# A nanobody against an AraC-family regulator from Ruminococcus

Target, an AraC-family transcriptional regulator or one domain of it: MSIKTAGSQIPDRTEVPHQDCCDSITAERLRQIRAEICTSPGDWSVERMAKSFYMTRSHFSVLYKKQFGISPGEDIREMTMQYAADLLDNSQLSIADISKKFGYTNCENFIRGFKKHFGITPLKYRHRQ

Starting nanobody: EVQLVESGGGVVQPGGSLRLSCAASGSIPSDNFMAWYRQAPGKQRELVALIDDEGNTDSADSVKGRFTISRVNAKDTVYLQMNSLRPEDTALYYCYMFQFGPRGDPDYWGQGTLVTVSS

The predicted pose of the binder on its target:
Amino acid sequence: MSIKTAGSQIPDRTEVPHQDCCDSITAERLRQIRAEICTSPGDWSVERMAKSFYMTRSHFSVLYKKQFGISPGEDIREMTMQYAADLLDNSQLSIADISKKFGYTNCENFIRGFKKHFGITPLKYRHRQ
Amino acid sequence: EVQLVESGGGVVQPGGSLRLSCAASGSIPSDNFMAWYRQAPGKQRELVALIDDEGNTDSADSVKGRFTISRVNAKDTVYLQMNSLRPEDTALYYCYMFQFGPRGDPDYWGQGTLVTVSS
């Protein structure tokens, strides 16, 4: 079940304290950019995120993973699949156009990734009712 | 292990129609997609339409309303009905299959059938 409200999926504060976490300012900036990516995952890359933090890609990835337990590349991919599911439910865009929106040069790779994430293909997902 | 053979290409006038066929043979898995791609000279290959094992379809916006993909599961055959053809539809049309399997997700291509739309 995905939550469609942008930015409202901030990590639960009742979890174990962040071990080896960034300073509080950096942690807050990481939460803010993650919330922004959730609303528009096709607009972001790990490179773009790292540049916005004035960091190398590798340095940023280490900090992001420490903060959230997931690499930024993997996180974007998962958010992309949630957004794609929303487009399947709320638009008439073709599977090909949805895949292009998220930067897939090859529609079948989008279909494989979607099936891996949801257990069914985007075509079956769209027609599940 | 899967072979795809296209047929039905030819020369047709603008506004005309053609029906392409693709017969699949070999070890065809039940959970597959079949698709038509096309490639015009000097251009990148592009997806035209796809169909899954349950008959759900999707078409590129450039051909929506003009081209219809269908399949006959009992014959392992997919068709592309092409109506209101335009010169920009001139291309080599390829049948494509990809599948989901426990040992990976192999794909297969046909050799293509030429469609020429000219006045």
């Amino acid at each position: 079940m995905s939550i469609k409200t942008a930015g409202s999926q901030i990590p639960d504060r009742t979890e174990v304290p962040h071990q080896d976490c960034c300073d509080s300012i950096t942690a807050e900036r990481l939460r803010q950019i993650r919330a922004e990516i959730c609303t528009s995952p096709g607009d972001w890359s790990v490179e773009r995120m790292a540049k916005s933090f004035y960091m190398t890609r590798s340095h940023f990835s280490v900090l992001y993973k420490k903060q959230f337990g997931i690499s930024p590349g993997e996180d974007i991919r998962e958010m992309t699949m949630q957004y794609a599911a929303d487009l399947l439910d709320n638009s008439q865009l073709s599977i090909a156009d949805i895949s292009k929106k998220f930067g897939y040069t090859n529609c079948e790779n989008f279909i494989r990734g979607f099936k891996k994430h949801f257990g069914i293909t985007p075509l079956k997902y769209r027609h599940r009712q | 292990e899967v072979q795809l053979v296209e047929s039905g290409g030819g020369v047709v006038q603008p506004g005309g129609s053609l029906r392409l066929s693709c017969a699949a043979s070999g070890s065809i898995p039940s959970d597959n997609f079949m698709a038509w791609y096309r490639q015009a000279p000097g251009k990148q290959r592009e997806l035209v339409a796809l169909i899954d094992d349950e008959g759900n379809t999707d078409s590129a916006d450039s051909v929506k309303g003009r081209f219809t993909i269908s399949r006959v599961n009992a014959k392992d055959t997919v068709y592309l009905q092409m109506n209101s053809l335009r010169p920009e539809d001139t291309a080599l049309y390829y049948c494509y299959m990809f599948q989901f399997g426990p040992r990976g997700d192999p794909d297969y291509w046909g050799q293509g059938t030429l469609v020429t739309v000219s006045s």

The target site combines hydrophobic I95, I111 and L123 with basic R112, K115, K124 and R126 and acidic D97 and E108, all in helices. Loop residues S94 and T121 lie alongside. The nanobody engages it through all three CDRs and part of its framework, and is numbered sequentially, not by an antibody scheme.

All structures and effects here are computed predictions, judged at the interface, not measurements. Each trial modifies the parent, the best design so far.

## Trial 1: D31N, L50K, T57G

Predicted affinity falls sharply, and no reliable pose emerges. In CDR1, D31N removes the charge that pairs with target K115. In CDR2, L50K puts a charge where leucine rests on target L123, while T57G removes only a marginal contact. Either of the first two could plausibly be responsible.

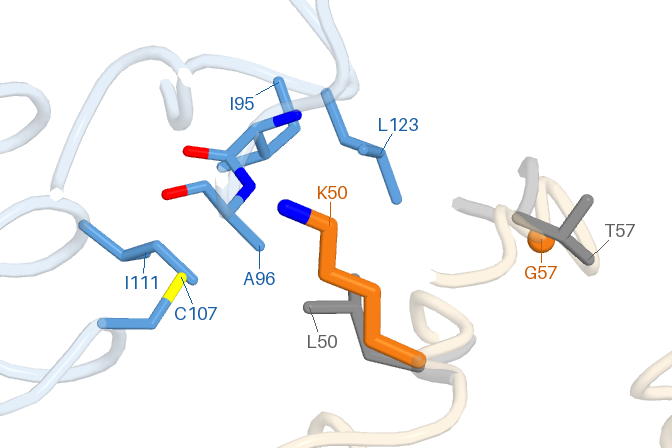
L50K and T57G near target I95, I111 and L123, with old side chains gray, new ones orange and target residues blue. Each close-up shows one of several predicted models, with close polar atoms joined by dashes; the discussion ignores those that don't recur across predictions.

## Trial 2: D52R, F98L

This pair is predicted to weaken binding greatly, leaving the pose unresolved. D52 in CDR2 forms a salt bridge with target K124, which arginine would likely repel. F98L also shrinks the CDR3 side chain lying against target E108 and I111.

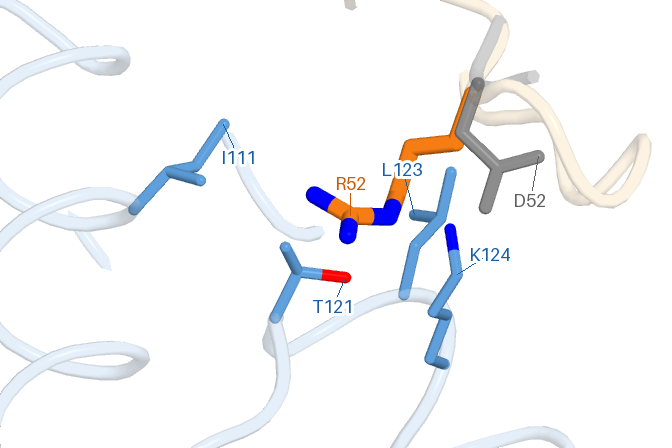
D52R with target L123 and K124.

## Trial 3: F33I, N56H

Predicted binding is improved, and this variant becomes the parent. I33 in CDR1 keeps phenylalanine's contacts with target I111, T121 and L123. H56 in CDR2 still meets target L123 and H127, where its ring may offer more surface than asparagine. Binder D31 gains a salt bridge to target K124, and binder L50 reaches target I95. Neither substitution can be credited alone.

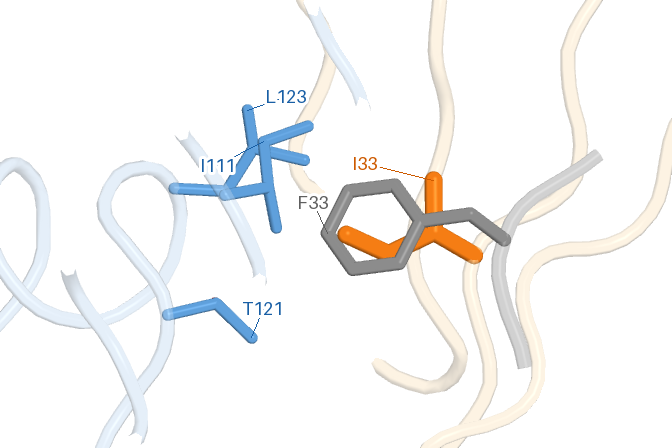
F33I with target I111, T121 and L123.

## Trial 4: L50A, E54R, D58N

The predicted effect is strongly negative, with no dependable pose. Within CDR2, alanine gives up leucine's reach toward target I95 and L123, and E54R places a positive charge beside target K124. D58N neutralizes a residue that bridges to target R126 and hydrogen-bonds to the target's I95 backbone.

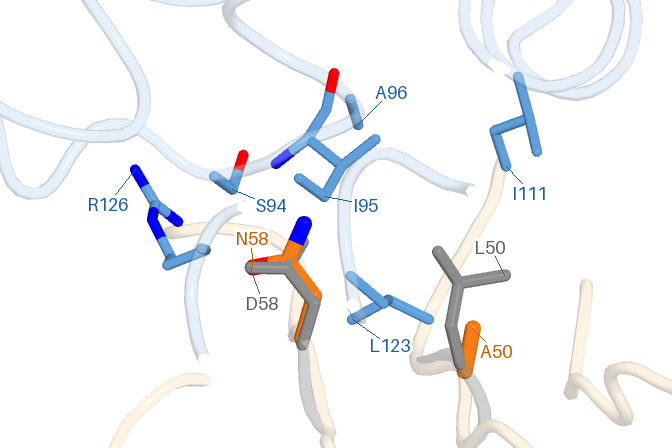
D58N and L50A with target I95, L123 and R126.

## Trial 5: I33F, P102R

Predicted affinity falls. F33 touches only target I111, losing T121 and L123, and binder D31 loses its bridge to target K124. Position 102 in CDR3 makes no lasting contact as either residue, although replacing proline could loosen the loop.

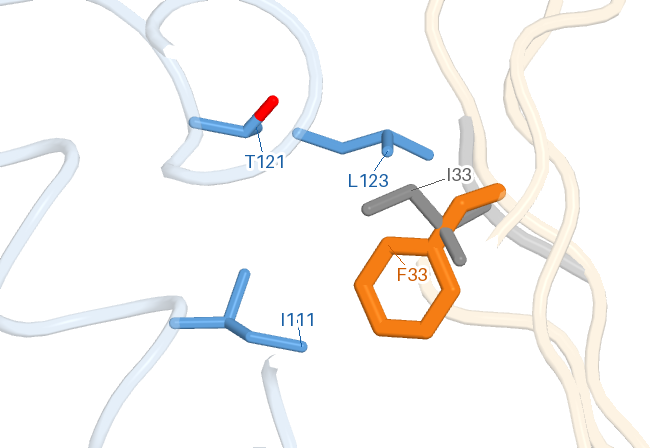
I33F with target I111, T121 and L123.

## Trial 6: D52W, H56S

Predicted binding is greatly reduced, and the nanobody docks differently. W52 lies against target R77, R112, G113 and K116, while S56 hydrogen-bonds to target K116. These contacts apparently cannot replace the old salt bridge to target K124 and the packing on target L123 and H127.

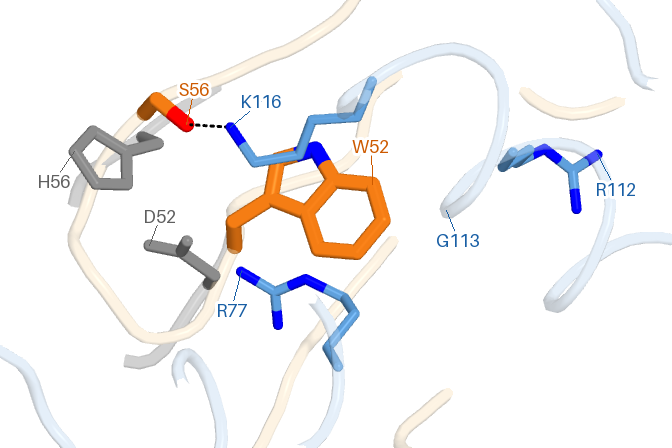
D52W and H56S with target R77, R112, G113 and K116.

## Trial 7: S59N, F98R

These substitutions are predicted to diminish binding. R98 gives up contact with target E108 and I111 and sits against target R112, where like charges probably repel. Position 59 in CDR2 only grazes target S94 with either side chain.

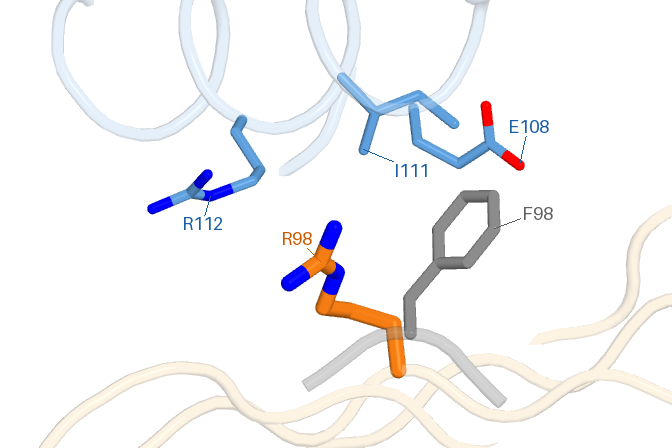
F98R with target E108, I111 and R112.

## Trial 8: H56R, D58N, F100W

Predicted affinity drops steeply, and the model finds no convincing pose. Binder D58 again loses the charge that pairs with target R126, while H56R adds positive charge near an already basic surface. In CDR3, tryptophan may crowd the space F100 fills against target I111, K115 and T121.

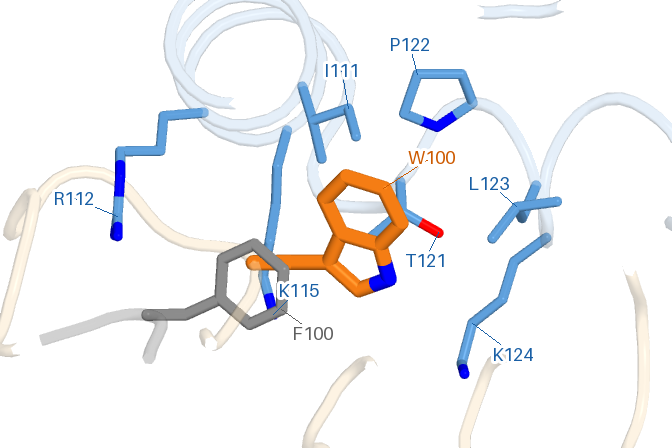
F100W with target I111, K115 and T121.

## Trial 9: D53P, D58R

The predicted effect is large and negative, with no trustworthy pose. D53P removes a salt bridge to target K124 and constrains the CDR2 backbone. D58R reverses the charge facing target R126, likely turning attraction into repulsion.

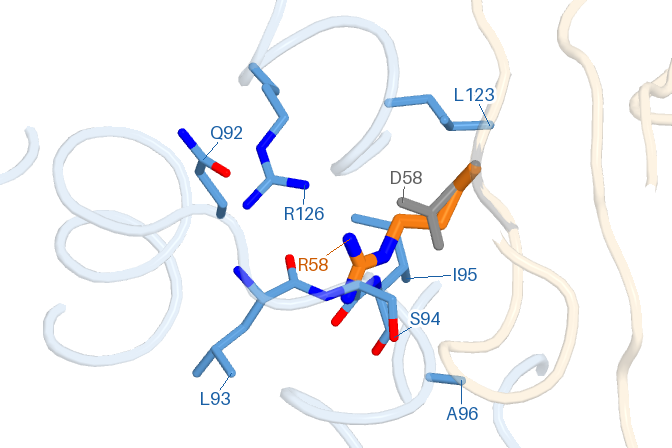
D58R with target S94, I95 and R126.

## Trial 10: D31G, D52E, D107E

Binding is predicted to weaken severely, and the pose is uncertain. Glycine forfeits D31's salt bridges to target K115 and K124. D52E and, in CDR3, D107E keep their charge but lengthen the side chains pairing with target K124 and R112, respectively. Reach may matter as well as charge, though the loss of D31 could be enough.

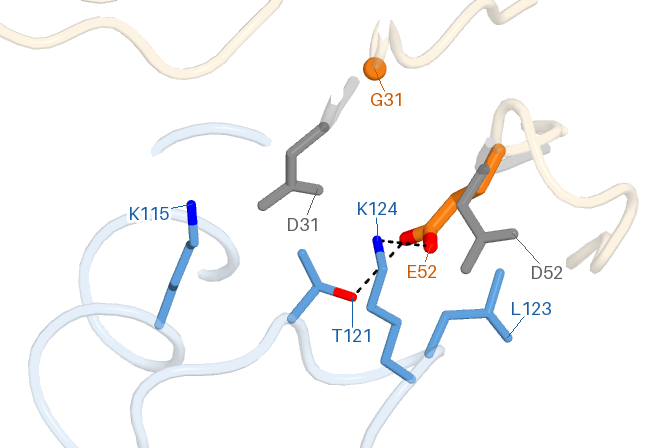
D52E and D31G with target K115 and K124.

## Trial 11: D31T, I33G, D58K

Predicted affinity falls far below the parent's, with no credible pose. D31T removes a partner for target K115 and K124, I33G strips the side chain covering target I111, T121 and L123, and D58K sets a positive charge opposite target R126. Each is a plausible cost.

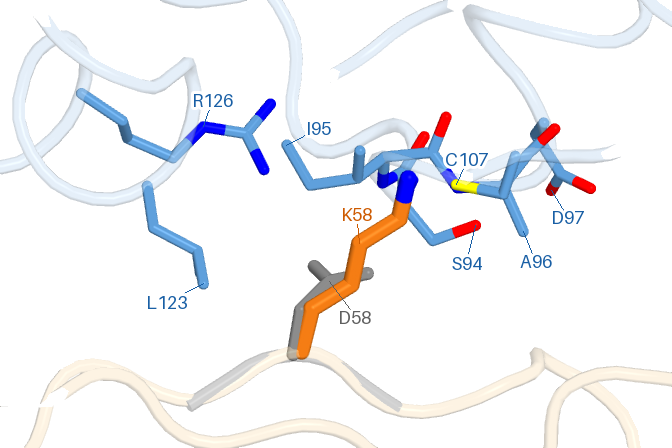
D58K with target S94, I95 and R126.

## Trial 12: Y96L, F98W

Predicted binding is essentially unchanged, so the parent stays. In CDR3, L96 loses tyrosine's contact with target E108, and framework Y37 loses its hydrogen bond to that residue. W98 supplies a new hydrogen bond to it while still touching target I111. The gain and losses may cancel.

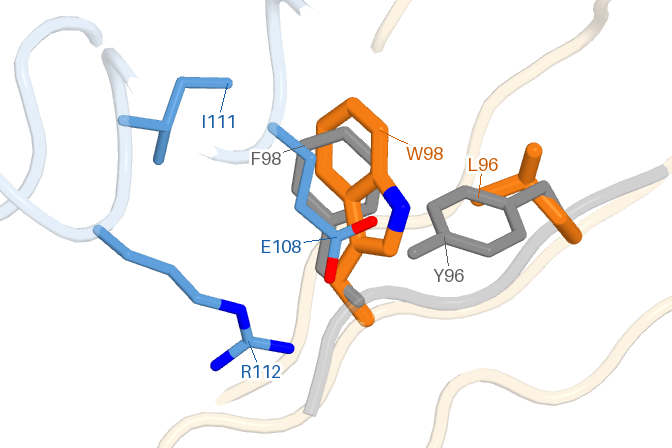
F98W and Y96L with target E108, I111 and R112.

## Trial 13: I33F, H56N, F100I

The predicted effect is negative. Two substitutions restore starting residues, with F33 now touching only target T121. I100 keeps target I111 and K115 but trades T121 for R112. Binder D31 loses both salt bridges. The cost could come from the reversions, the smaller residue at 100, or both.

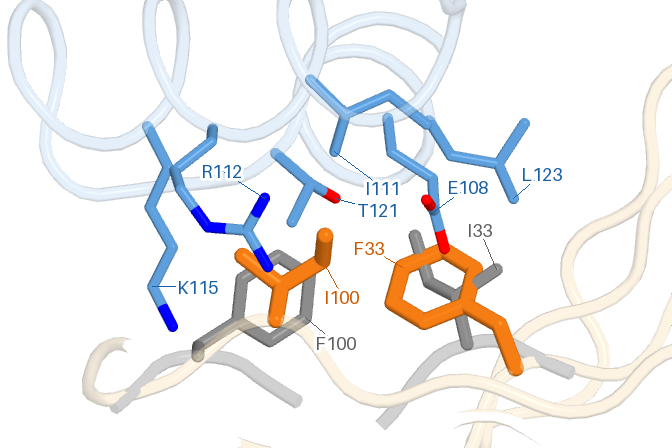
F100I and I33F with target I111, R112, K115 and T121.

## Trial 14: I33F, E54D, F98M

Predicted affinity rises, making this the new parent. The shorter D54 forms a salt bridge with target K124, which E54 merely rested against. Flexible M98 keeps target E108 and exchanges I111 for R112, while F33 contacts only target I111. Binder D31 loses both salt bridges, so these appear dispensable here. Because I33F also occurs in two variants with lower predicted affinity, D54 or M98 is the likelier source of the gain.

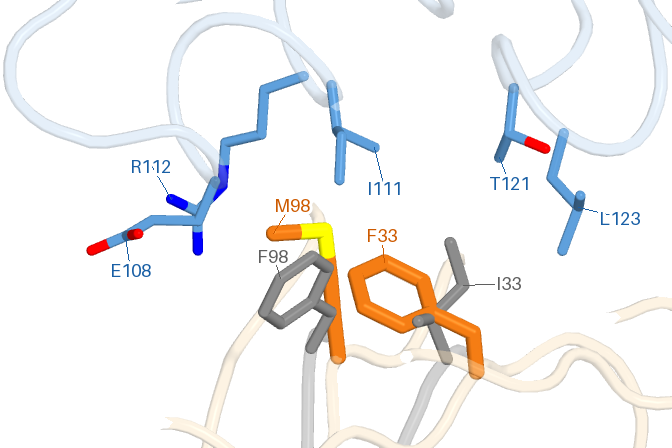
F98M and I33F with target E108, I111 and R112.

## Trial 15: D31Q, L50M, M98H

This set is predicted to weaken binding. M50 keeps target L123 and adds I111, but H98 loses target E108 and only brushes R112. Binder D105 also loses its backbone hydrogen bond to target R112. D31 is already marginal in this parent, so poorer CDR3 packing seems the likelier cause.

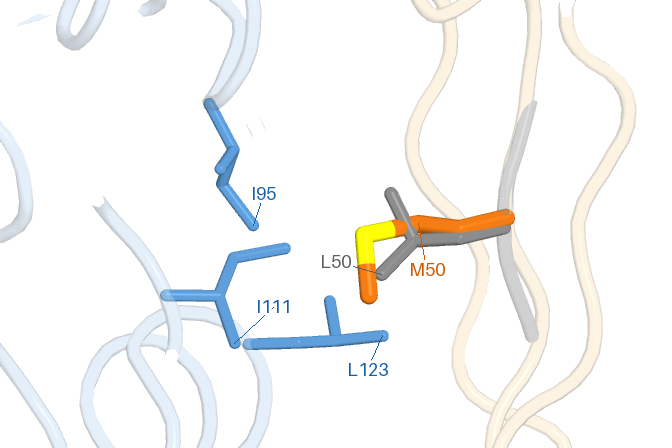
L50M with target I95, I111 and L123.

## Trial 16: D54F, D58E

Predicted binding is reduced. E58 preserves aspartate's contacts, including the bridge to target R126. F54, however, makes no stable contact, and target K124 loses its salt bridges to both binder positions 54 and 52. Binder D31 regains its bridges, apparently without compensating.

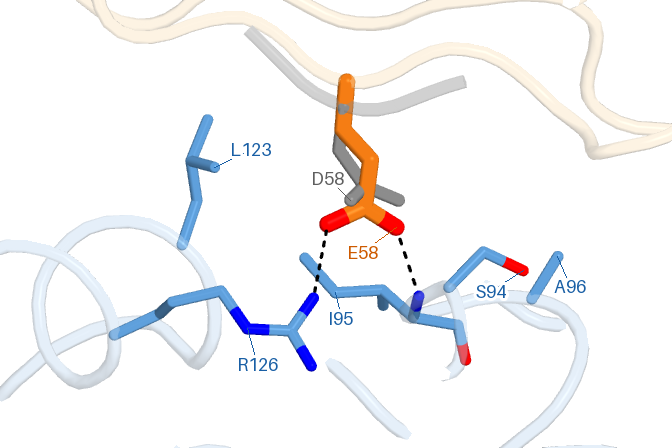
D58E with target S94, I95 and R126.

## Trial 17: P29Y, T57A, P106A

Predicted affinity holds about level, and the parent is kept. Position 29 in CDR1 has no persistent contact before or after. A57 still skims target L123, and A106 in CDR3 loses a faint contact with target R112. These peripheral positions seem tolerant.

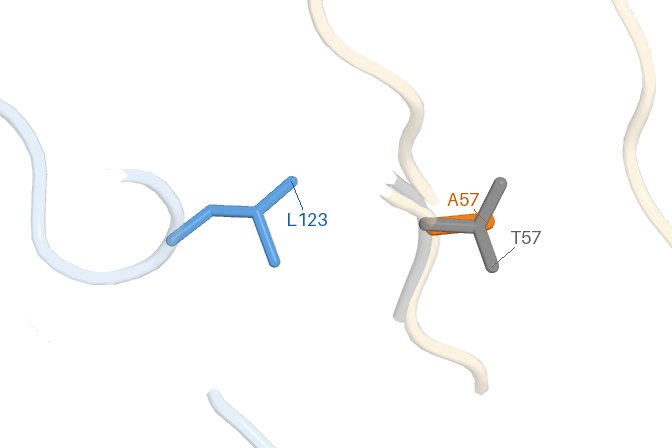
T57A with target L123.

## The best design

The trial 14 design is best overall, carrying N56H, E54D and F98M, with position 33 back to phenylalanine. Its predicted binding is far better than the starting nanobody's, and its modelled interface is moderately confident.

Final sequence: EVQLVESGGGVVQPGGSLRLSCAASGSIPSDNFMAWYRQAPGKQRELVALIDDDGHTDSADSVKGRFTISRVNAKDTVYLQMNSLRPEDTALYYCYMMQFGPRGDPDYWGQGTLVTVSS

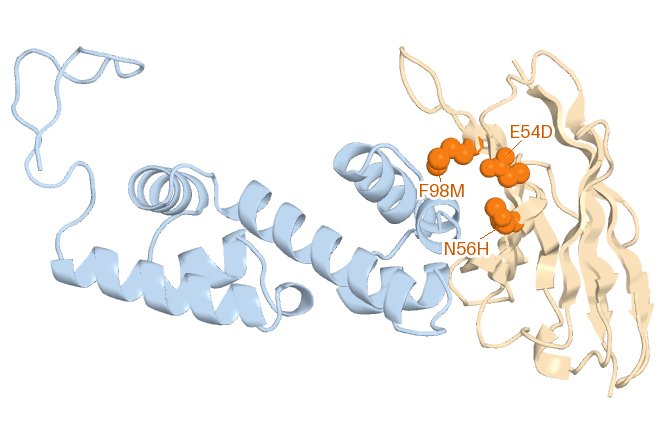
The final complex, with the target pale blue, the binder pale orange and side chains that differ from the start as orange spheres.

## What this target wants

The predictions favor an acidic CDR2. Binder D52, D53 and D54 surround target K124, while D58 pairs with target R126 and hydrogen-bonds to the target's I95 backbone. Glutamate can keep those contacts at 58, but every variant that removes the charge there fares far worse, always alongside other substitutions. In CDR3, D105 and D107 engage target R112.

The predictions also favor covering the hydrophobic patch: binder phenylalanine or isoleucine at 33 on target I111, L50 and H56 on target L123, and F100 against target K115 and T121. Position 98 suits a sizeable uncharged residue that reaches target E108, such as methionine, or tryptophan in the one combination tried. Binder Y37 and Y96 also meet target E108.

They disfavor added positive charge at binder positions 50, 52, 54, 56, 58 and 98, and cutting 33 or 50 down to glycine or alanine. Since every trial combines substitutions, these patterns are firmer than the verdict on any single residue.